# Design review: a minibinder against the putative mRNA interferase YoeB

The target was the putative mRNA interferase YoeB from Bacteroidales, and the sequence used may represent a single domain of the protein.

Target sequence: MIYELEYTPEAEKDVKYLRKSGEKAAIVKLRKLLIELTEHPFTGTGHPKMLSGDRVGQWSRRITEKHRLVYLIDEKRMIVTIISASSHYGDK

The site combined a helical face, bearing both charged and nonpolar side chains, with the neighboring N-terminal loop and strand. The binder was a helical miniprotein of 63 residues.

Starting binder sequence: MMTQREFYDRSVRRYRRANARYLRAVRAGSSTEEINRRFDDAERAFRVLKPLMRDGAAALDAQ

The predicted pose of the binder on its target:
Amino acid sequence: MIYELEYTPEAEKDVKYLRKSGEKAAIVKLRKLLIELTEHPFTGTGHPKMLSGDRVGQWSRRITEKHRLVYLIDEKRMIVTIISASSHYGDK
Amino acid sequence: MMTQREFYDRSVRRYRRANARYLRAVRAGSSTEEINRRFDDAERAFRVLKPLMRDGAAALDAQ
């Protein structure tokens, strides 16, 4: 089964910013994570973690030491919504 | 005739091969020129894959 990816406007900006930064390792890891999310969104690399509190229902994975990928999984519709892909300084 | 799923799977394999070549060049300590060439090849392969990961024909990062 293949999940579709949707991106919020903020996630689009984060991805564009990351590509422009020239951080090749982060770009490579991000691409790996996106593929994993389409194929098996609940498991994979980057230490998948379900968030709590005001972020209940959201998931995070580590892109790099500095960057986190945050997303929602809609298993019924087979959609993963990418919320952000940004620096986690200040824990966004 | 190739299905959308089969085209997606082939595009994933092509990206993974190109990316593996990039990673091998990095680990081998290859020249900067070769490392950059392998990175660019992987980037081109990912550009083919990226629209296949989104909903419908609207190839947007939500824009």
């Amino acid at each position: 089964m293949i999940y579709e990816l949707e991106y919020t406007p903020e996630a689009e900006k984060d991805v564009k910013y990351l590509r422009k930064s020239g951080e090749k390792a982060a770009i490579v890891k991000l691409r790996k994570l996106l593929i994993e999310l389409t194929e098996h969104p609940f498991t994979g690399t980057g230490h998948p973690k379900m968030l709590s509190g005001d972020r209940v229902g959201q998931w995070s994975r580590r892109i790099t030491e500095k960057h986190r990928l945050v997303y929602l999984i809609d298993e019924k519709r087979m959609i993963v919504t990418i919320i952000s892909a940004s620096s986690h300084y200040g824990d966004k | 005739m190739m299905t959308q799923r089969e085209f997606y799977d082939r595009s994933v394999r092509r990206y993974r091969r190109a990316n593996a070549r990039y990673l091998r060049a990095v680990r081998a300590g290859s020249s900067t020129e070769e490392i950059n060439r392998r990175f660019d090849d992987a980037e081109r392969a990912f550009r083919v894959l990226k629209p296949l990961m989104r909903d419908g024909a609207a190839a947007l990062d939500a824009q």

All structures and binding effects described here were computed, and none was measured. Each mutant was built from and compared with the working design, meaning the highest-ranked sequence up to that point.

## Binder helix 2 against the target's helical face

The Phe39Gln mutant ranked far lower than the starting design. In helix 2 of the binder, Phe39 had rested against target Lys24, Ile27 and Val28, a patch formed by branched hydrocarbon side chains and the long stem of a lysine. With glutamine there, the binder could not be placed reliably on the target, so no new contacts could be read. A polar amide was probably a poor replacement for a broad ring on such a surface.

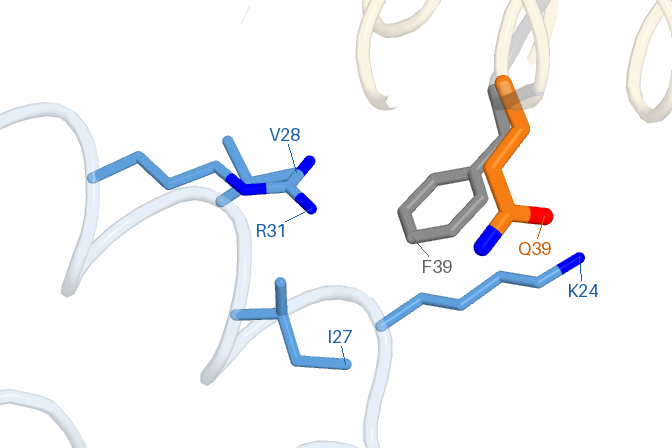
Phe39Gln is overlaid on the working design's pose beside target Lys24, Ile27, Val28 and Arg31, with the old side chain in gray, the new one in orange and target residues in blue. Only one of the repeated predictions is pictured each time, with dashes for its possible hydrogen bonds; only those that persist from model to model count as bonds in the text.

Glu43Gly, one turn along the same helix, was predicted to diminish binding greatly. The binder's glutamate had formed salt bridges with target Arg19 and Arg31 and had also lain against the latter. The mutant gave no dependable complex. Glycine removed the charge along with the whole side chain, and it also tends to loosen helices, so several causes were possible.

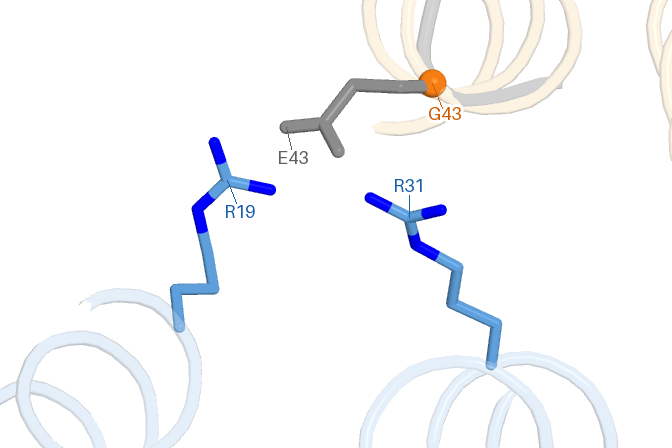
Glu43Gly is superimposed on the working design's pose, with target Arg19 and Arg31.

For Glu43Arg, the predicted effect was also strongly negative. This substitution put a positive charge where the binder's carboxylate had paired with target Arg19 and Arg31. Repulsion was a plausible explanation, although the bound arrangement was too uncertain to show it.

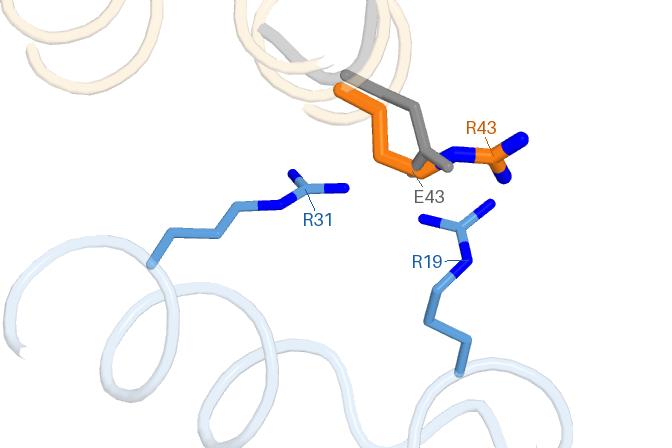
Glu43Arg is shown in the working design's pose near target Arg19 and Arg31.

Glu43Leu was computed to be highly unfavorable as well, again without a trustworthy placement. Leucine suits a helix and offers nonpolar bulk, but it cannot form salt bridges with the target's arginines. Glycine, arginine and leucine all lacked the negative charge, which made its loss the simplest common explanation. The starting sequence remained the working design.

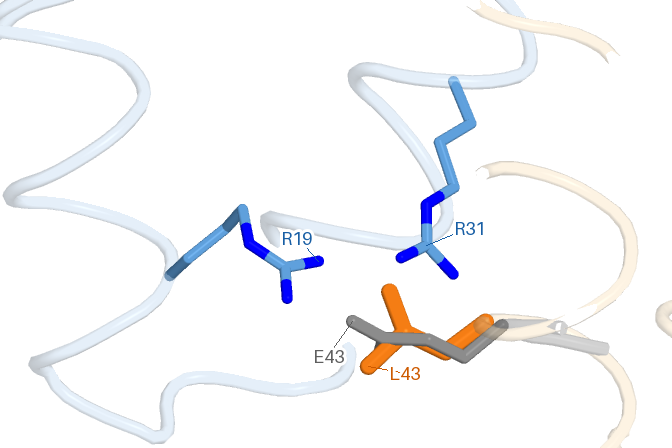
Glu43Leu is laid over the working design's pose alongside target Arg19 and Arg31.

## The surface around target Ile35 and Arg31

Val12Met, in binder helix 1, was predicted to boost binding greatly. Valine had only grazed target Ile35 and Glu39, whereas methionine settled against Ile35, presumably because its longer, flexible chain could span the gap. The binder also shifted on the target. Its Tyr22 gained contact with target Lys24 and its Phe46 with Ile35, while its Tyr8 lost a hydrogen bond to target Thr38 and its Met53 moved off Leu34. The benefit may therefore have come partly from the new seating. Met12 was carried forward.

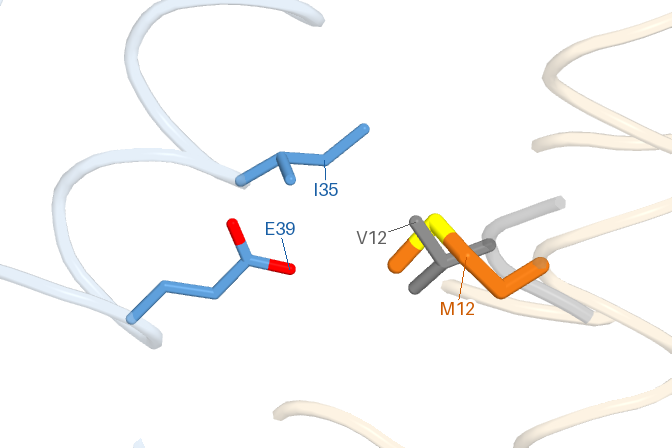
Val12Met is shown with target Ile35 and Glu39.

Against this new working design, Met53Tyr ranked far lower. Met53, late in binder helix 2, had nestled among target Leu5, Ile35 and Thr38, where strand meets helix, and its backbone had hydrogen-bonded to that of Leu5. No reliable complex emerged with tyrosine. Its rigid, wider ring may not have fitted the space that methionine occupied, and a poor fit could also have pulled the backbones apart.

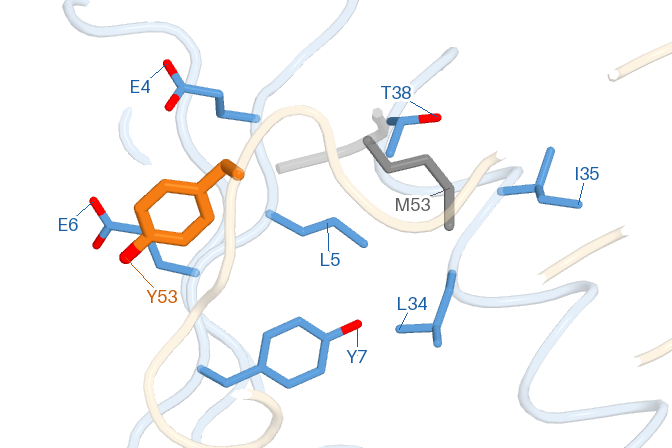
Met53Tyr is overlaid on the working design's pose among target residues including Leu5, Leu34, Ile35 and Thr38.

The paired substitutions Asn19Arg and Phe39Leu had a large negative predicted effect. Binder Asn19, in helix 1, had made only glancing contact with target Val28 and Arg31, while Phe39 had covered target Lys24, Ile27 and Val28. The mutant's position on the target was unresolved. The new arginine might have been repelled by target Arg31, and leucine might have covered the patch less fully, but their contributions could not be separated.

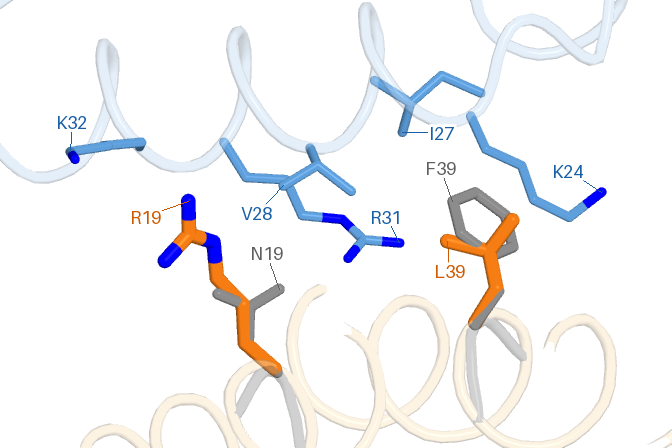
Asn19Arg and Phe39Leu are superimposed on the working design's pose, with target Lys24, Ile27, Val28, Arg31 and Lys32.

Phe46Gln was computed to be very unfavorable. The ring of Phe46, in binder helix 2, had lain against target Arg31 and Ile35, and the mutant had no well-defined bound position. An aromatic face can accommodate both an arginine side chain and a neighboring hydrocarbon, and glutamine probably offered too little nonpolar surface for that role.

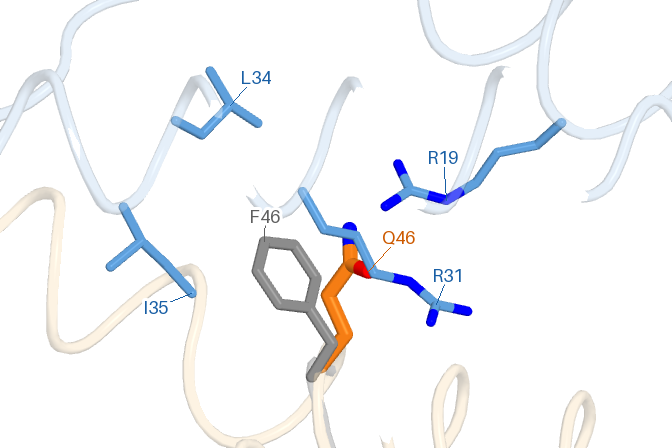
Phe46Gln appears in the working design's pose with target Arg19, Arg31, Leu34 and Ile35.

Phe46Ser likewise ranked far below the working design. Serine is small and polar, and it would be expected to leave target Arg31 and Ile35 uncovered where the ring had been. No credible complex was available to confirm this, but the result agreed with that for glutamine, and Phe46 stayed.

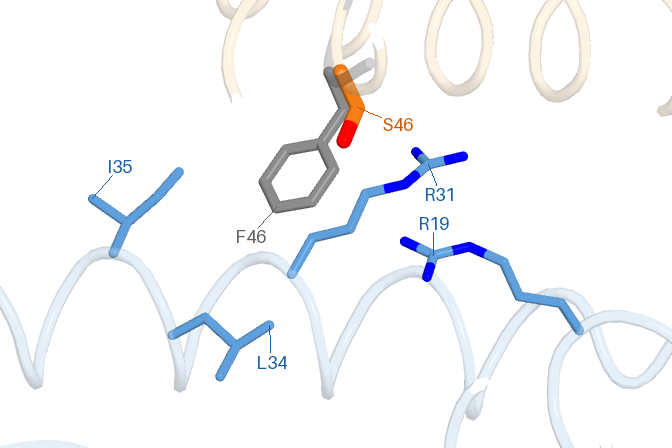
Phe46Ser is laid over the working design's pose beside target Arg19, Arg31, Leu34 and Ile35.

## Target Tyr7, Arg19 and the N-terminal loop

The predicted effect of Lys50Glu, in binder helix 2, was positive. Lysine had leaned on target Tyr7 while holding its charge close to the like charge of target Arg19. Glutamate formed a hydrogen bond to Tyr7 instead. The reversal probably helped by relieving repulsion as well as by giving the tyrosine a polar partner. Glu50 joined Met12 in the working design.

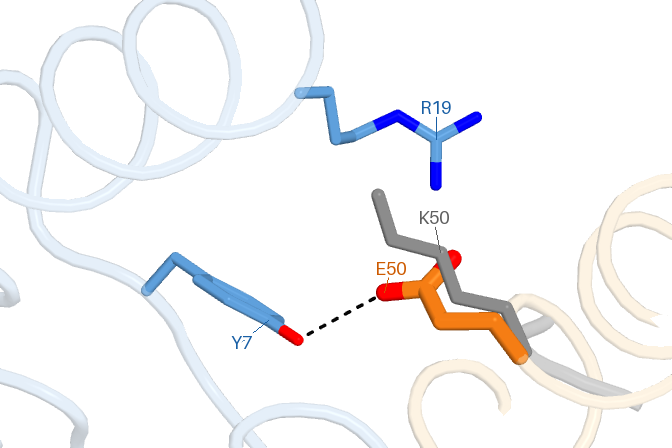
Lys50Glu is shown with target Tyr7 and Arg19.

Ala58Leu, in binder helix 3, left the ranking essentially unchanged. Alanine had only brushed target Ile2, and leucine did no more. The extra hydrocarbon apparently found no surface to bury, and the substitution was not kept.

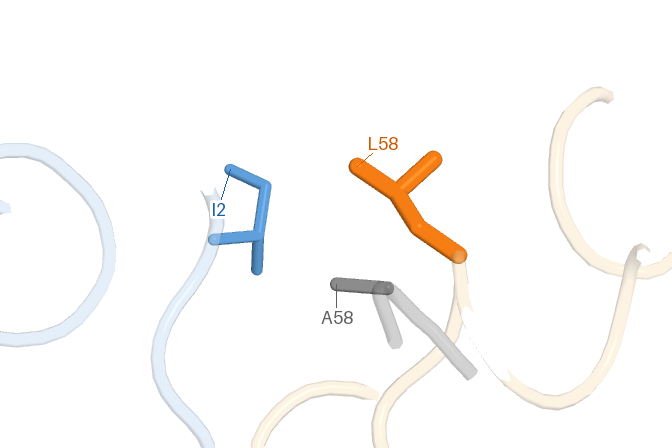
Ala58Leu is shown near target Ile2.

## The helical face from target Lys24 to Ile35

Phe39Ile was predicted to diminish binding. Isoleucine kept the contacts with target Lys24 and Val28 and showed a backbone hydrogen bond to Arg31, but it no longer reached Ile27. Nearby, binder Tyr15 gained a hydrogen bond to target Arg31, and binder Asp40 gained a salt bridge with Lys24. Binder Asn36 exchanged its hydrogen bond to that lysine for simple packing, and binder Tyr22 lost touch with it. The added polar contacts seemingly did not make up for the missing ring, so Phe39 was retained.

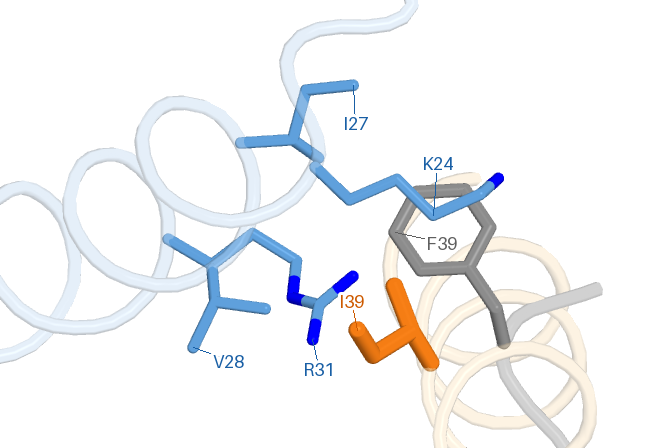
Phe39Ile is shown against target Lys24, Ile27, Val28 and Arg31.

Phe46Arg had a strongly negative predicted effect. In place of the ring that had met target Arg31 and Ile35, it introduced a positive charge near an already basic surface, and the binder could not be docked with any certainty. Repulsion may have contributed, but neutral glutamine and serine had also fared very poorly. Loss of the large nonpolar ring was the explanation that fitted all three.

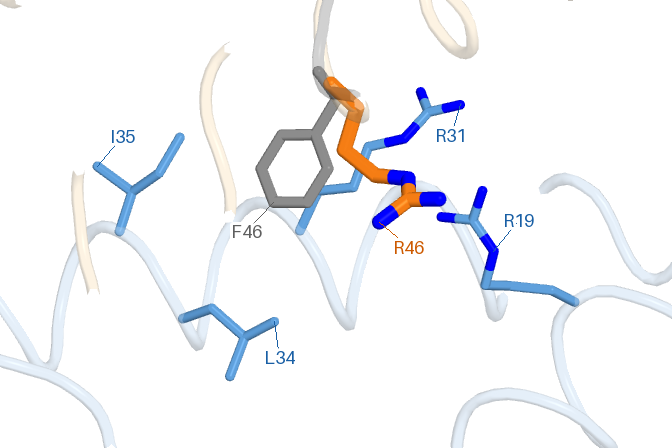
Phe46Arg is overlaid on the working design's pose with target Arg19, Arg31, Leu34 and Ile35.

## Charged residues bordering the site

Together, Thr32Lys and Asp55Met were computed to be favorable. The positions lay at opposite ends of binder helix 2, and residue 32 had no consistent contact with the target before or after. Asp55 had sat near the like charges of target Glu4 and Glu6 in the starting design, though it had no stable contact in the working design, and methionine only skimmed Glu4. Elsewhere, binder Met53 regained target Leu34, and binder Ala57 formed a backbone-to-backbone hydrogen bond with target Ile2. Removing an acid beside an acidic strand may have let this end settle, but neither substitution was tested alone. Both were carried forward.

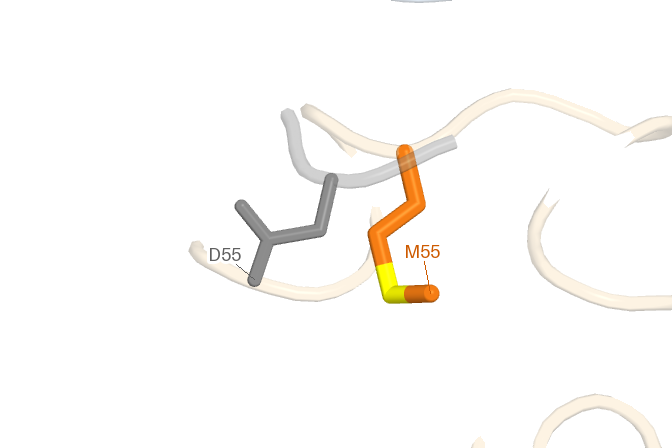
Asp55Met is shown with no target residue near enough to be drawn.

The mutant combining Met12Arg and Glu50Phe ranked lower. At binder position 12, methionine's contact with target Ile35 gave way to packing and a salt bridge with target Glu39. Binder Glu50, which by now formed a salt bridge with target Arg19, became a ring lying against Tyr7. Both new contacts were chemically reasonable, yet together they appeared to be worth less than those they replaced. The cost could not be assigned to either substitution, and neither was kept.

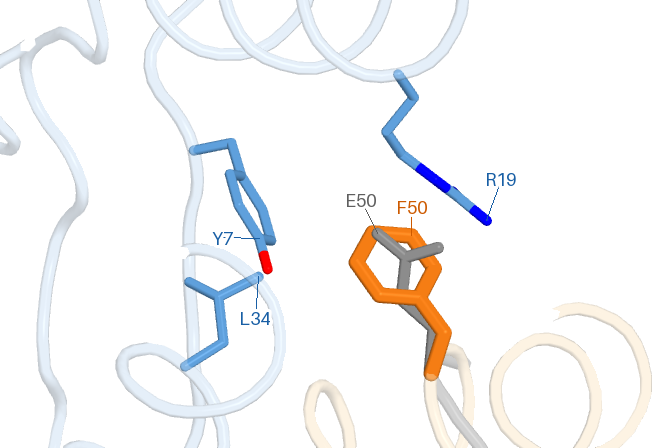
Glu50Phe is shown with target Tyr7, Arg19 and Leu34.

The predicted effect of Arg47Lys, in binder helix 2, was neutral. Arginine had made marginal contact with target Arg19, and lysine had no persistent partner. The exchange preserved the positive charge and gave up very little, which probably explained the result. The working design kept Arg47.

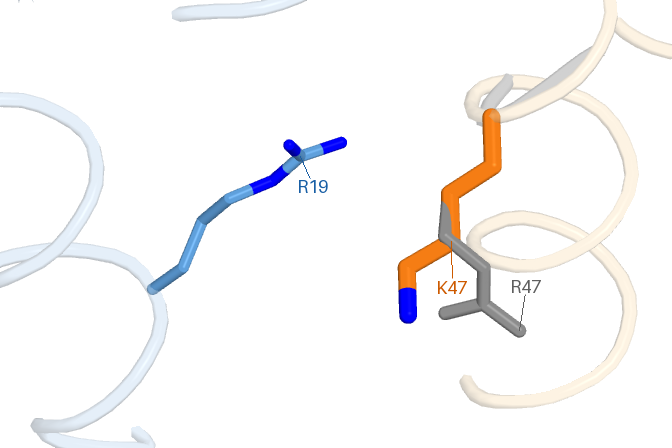
Arg47Lys is shown near target Arg19.

## The ends of the site at target Lys24 and Ile2

Asn36Lys with Phe39Trp ranked about level with the working design. Binder Asn36 had hydrogen-bonded to target Lys24, and lysine made no lasting contact in its place. Tryptophan covered target Lys24, Ile27 and Val28, as phenylalanine had. Binder Leu60 also gained contact with target Ile2, while binder Phe46 lost Ile35. A larger aromatic ring thus seemed tolerable at position 39, although opposing effects of the substitutions could have cancelled. The pair was not adopted.

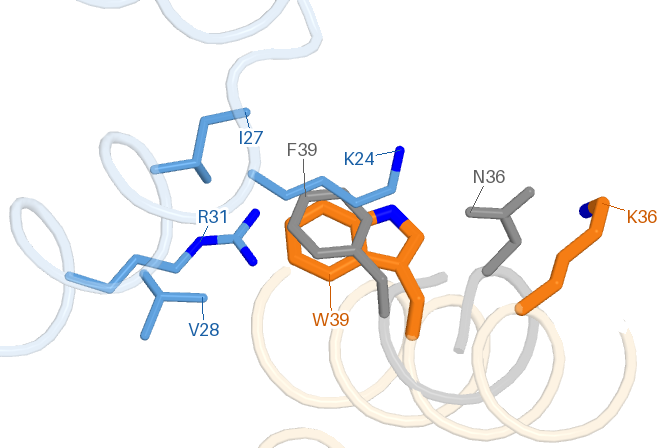
Asn36Lys and Phe39Trp are shown with target Lys24, Ile27, Val28 and Arg31.

Leu23Met, in binder helix 1, was predicted to leave binding about the same. Both side chains made only slight contact with target Val28, suggesting that the position was too peripheral for methionine's reach to matter. Leucine stayed.

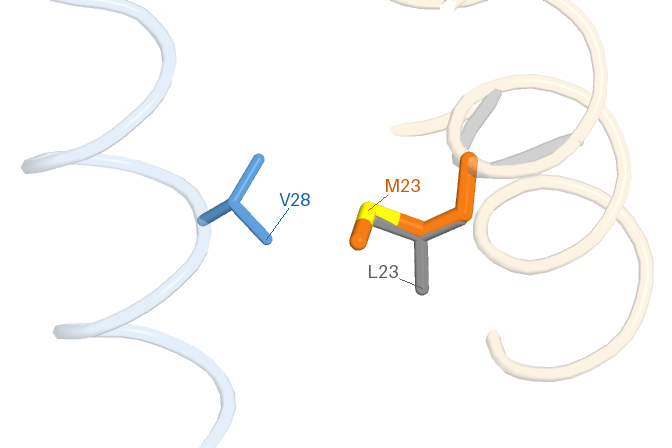
Leu23Met is shown beside target Val28.

Ala57Gln, in binder helix 3, was computed to be neither favorable nor unfavorable. Glutamine preserved alanine's packing and backbone pairing with target Ile2, added a hydrogen bond to that residue's backbone and reached target Met1. Binder Leu60 also came against Ile2. The added contacts did not explain the unchanged ranking, and Ala57 was retained.

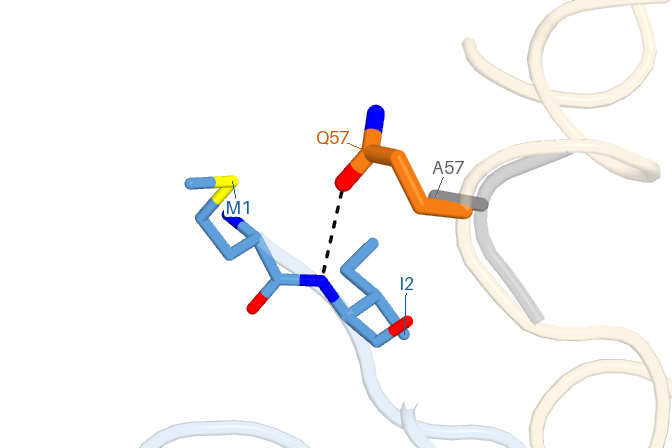
Ala57Gln is shown with target Met1 and Ile2.

## The interface as a whole

The best design carried Val12Met, Thr32Lys, Lys50Glu and Asp55Met. It ranked far higher than the start, and its interface was predicted with confidence.

Final binder sequence: MMTQREFYDRSMRRYRRANARYLRAVRAGSSKEEINRRFDDAERAFRVLEPLMRMGAAALDAQ

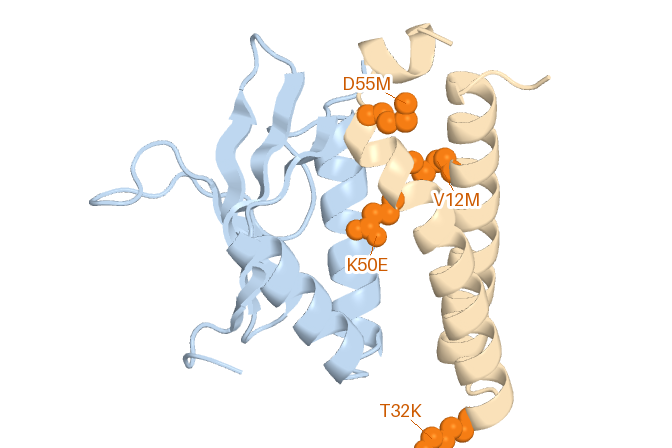
The whole final complex is shown with the target in pale blue, the binder in pale orange and the side chains that differ from the start as orange spheres.

The predictions favored a binder that covered the target's helical face with well-fitted nonpolar side chains. That meant an aromatic ring at binder position 39 over target Lys24, Ile27 and Val28, and phenylalanine at 46 against target Arg31 and Ile35. Methionine suited position 12, where it reached target Ile35, and position 53, where it lay between the target's strand and helix. Binder Tyr8, Tyr15, Tyr22 and Leu49 extended this surface, and binder Arg16 and Arg54 paired with target Glu39 and Glu12 respectively, though none of these was varied.

The predictions also favored glutamate at binder position 43, facing target Arg19 and Arg31, and at 50, near target Tyr7 and Arg19. They weighed against removing the acid at 43, placing lysine at 50, replacing the rings at 39 or 46 with nonaromatic side chains, and putting tyrosine at 53. The substitutions tried at peripheral positions 23, 47, 57 and 58 offered no predicted advantage.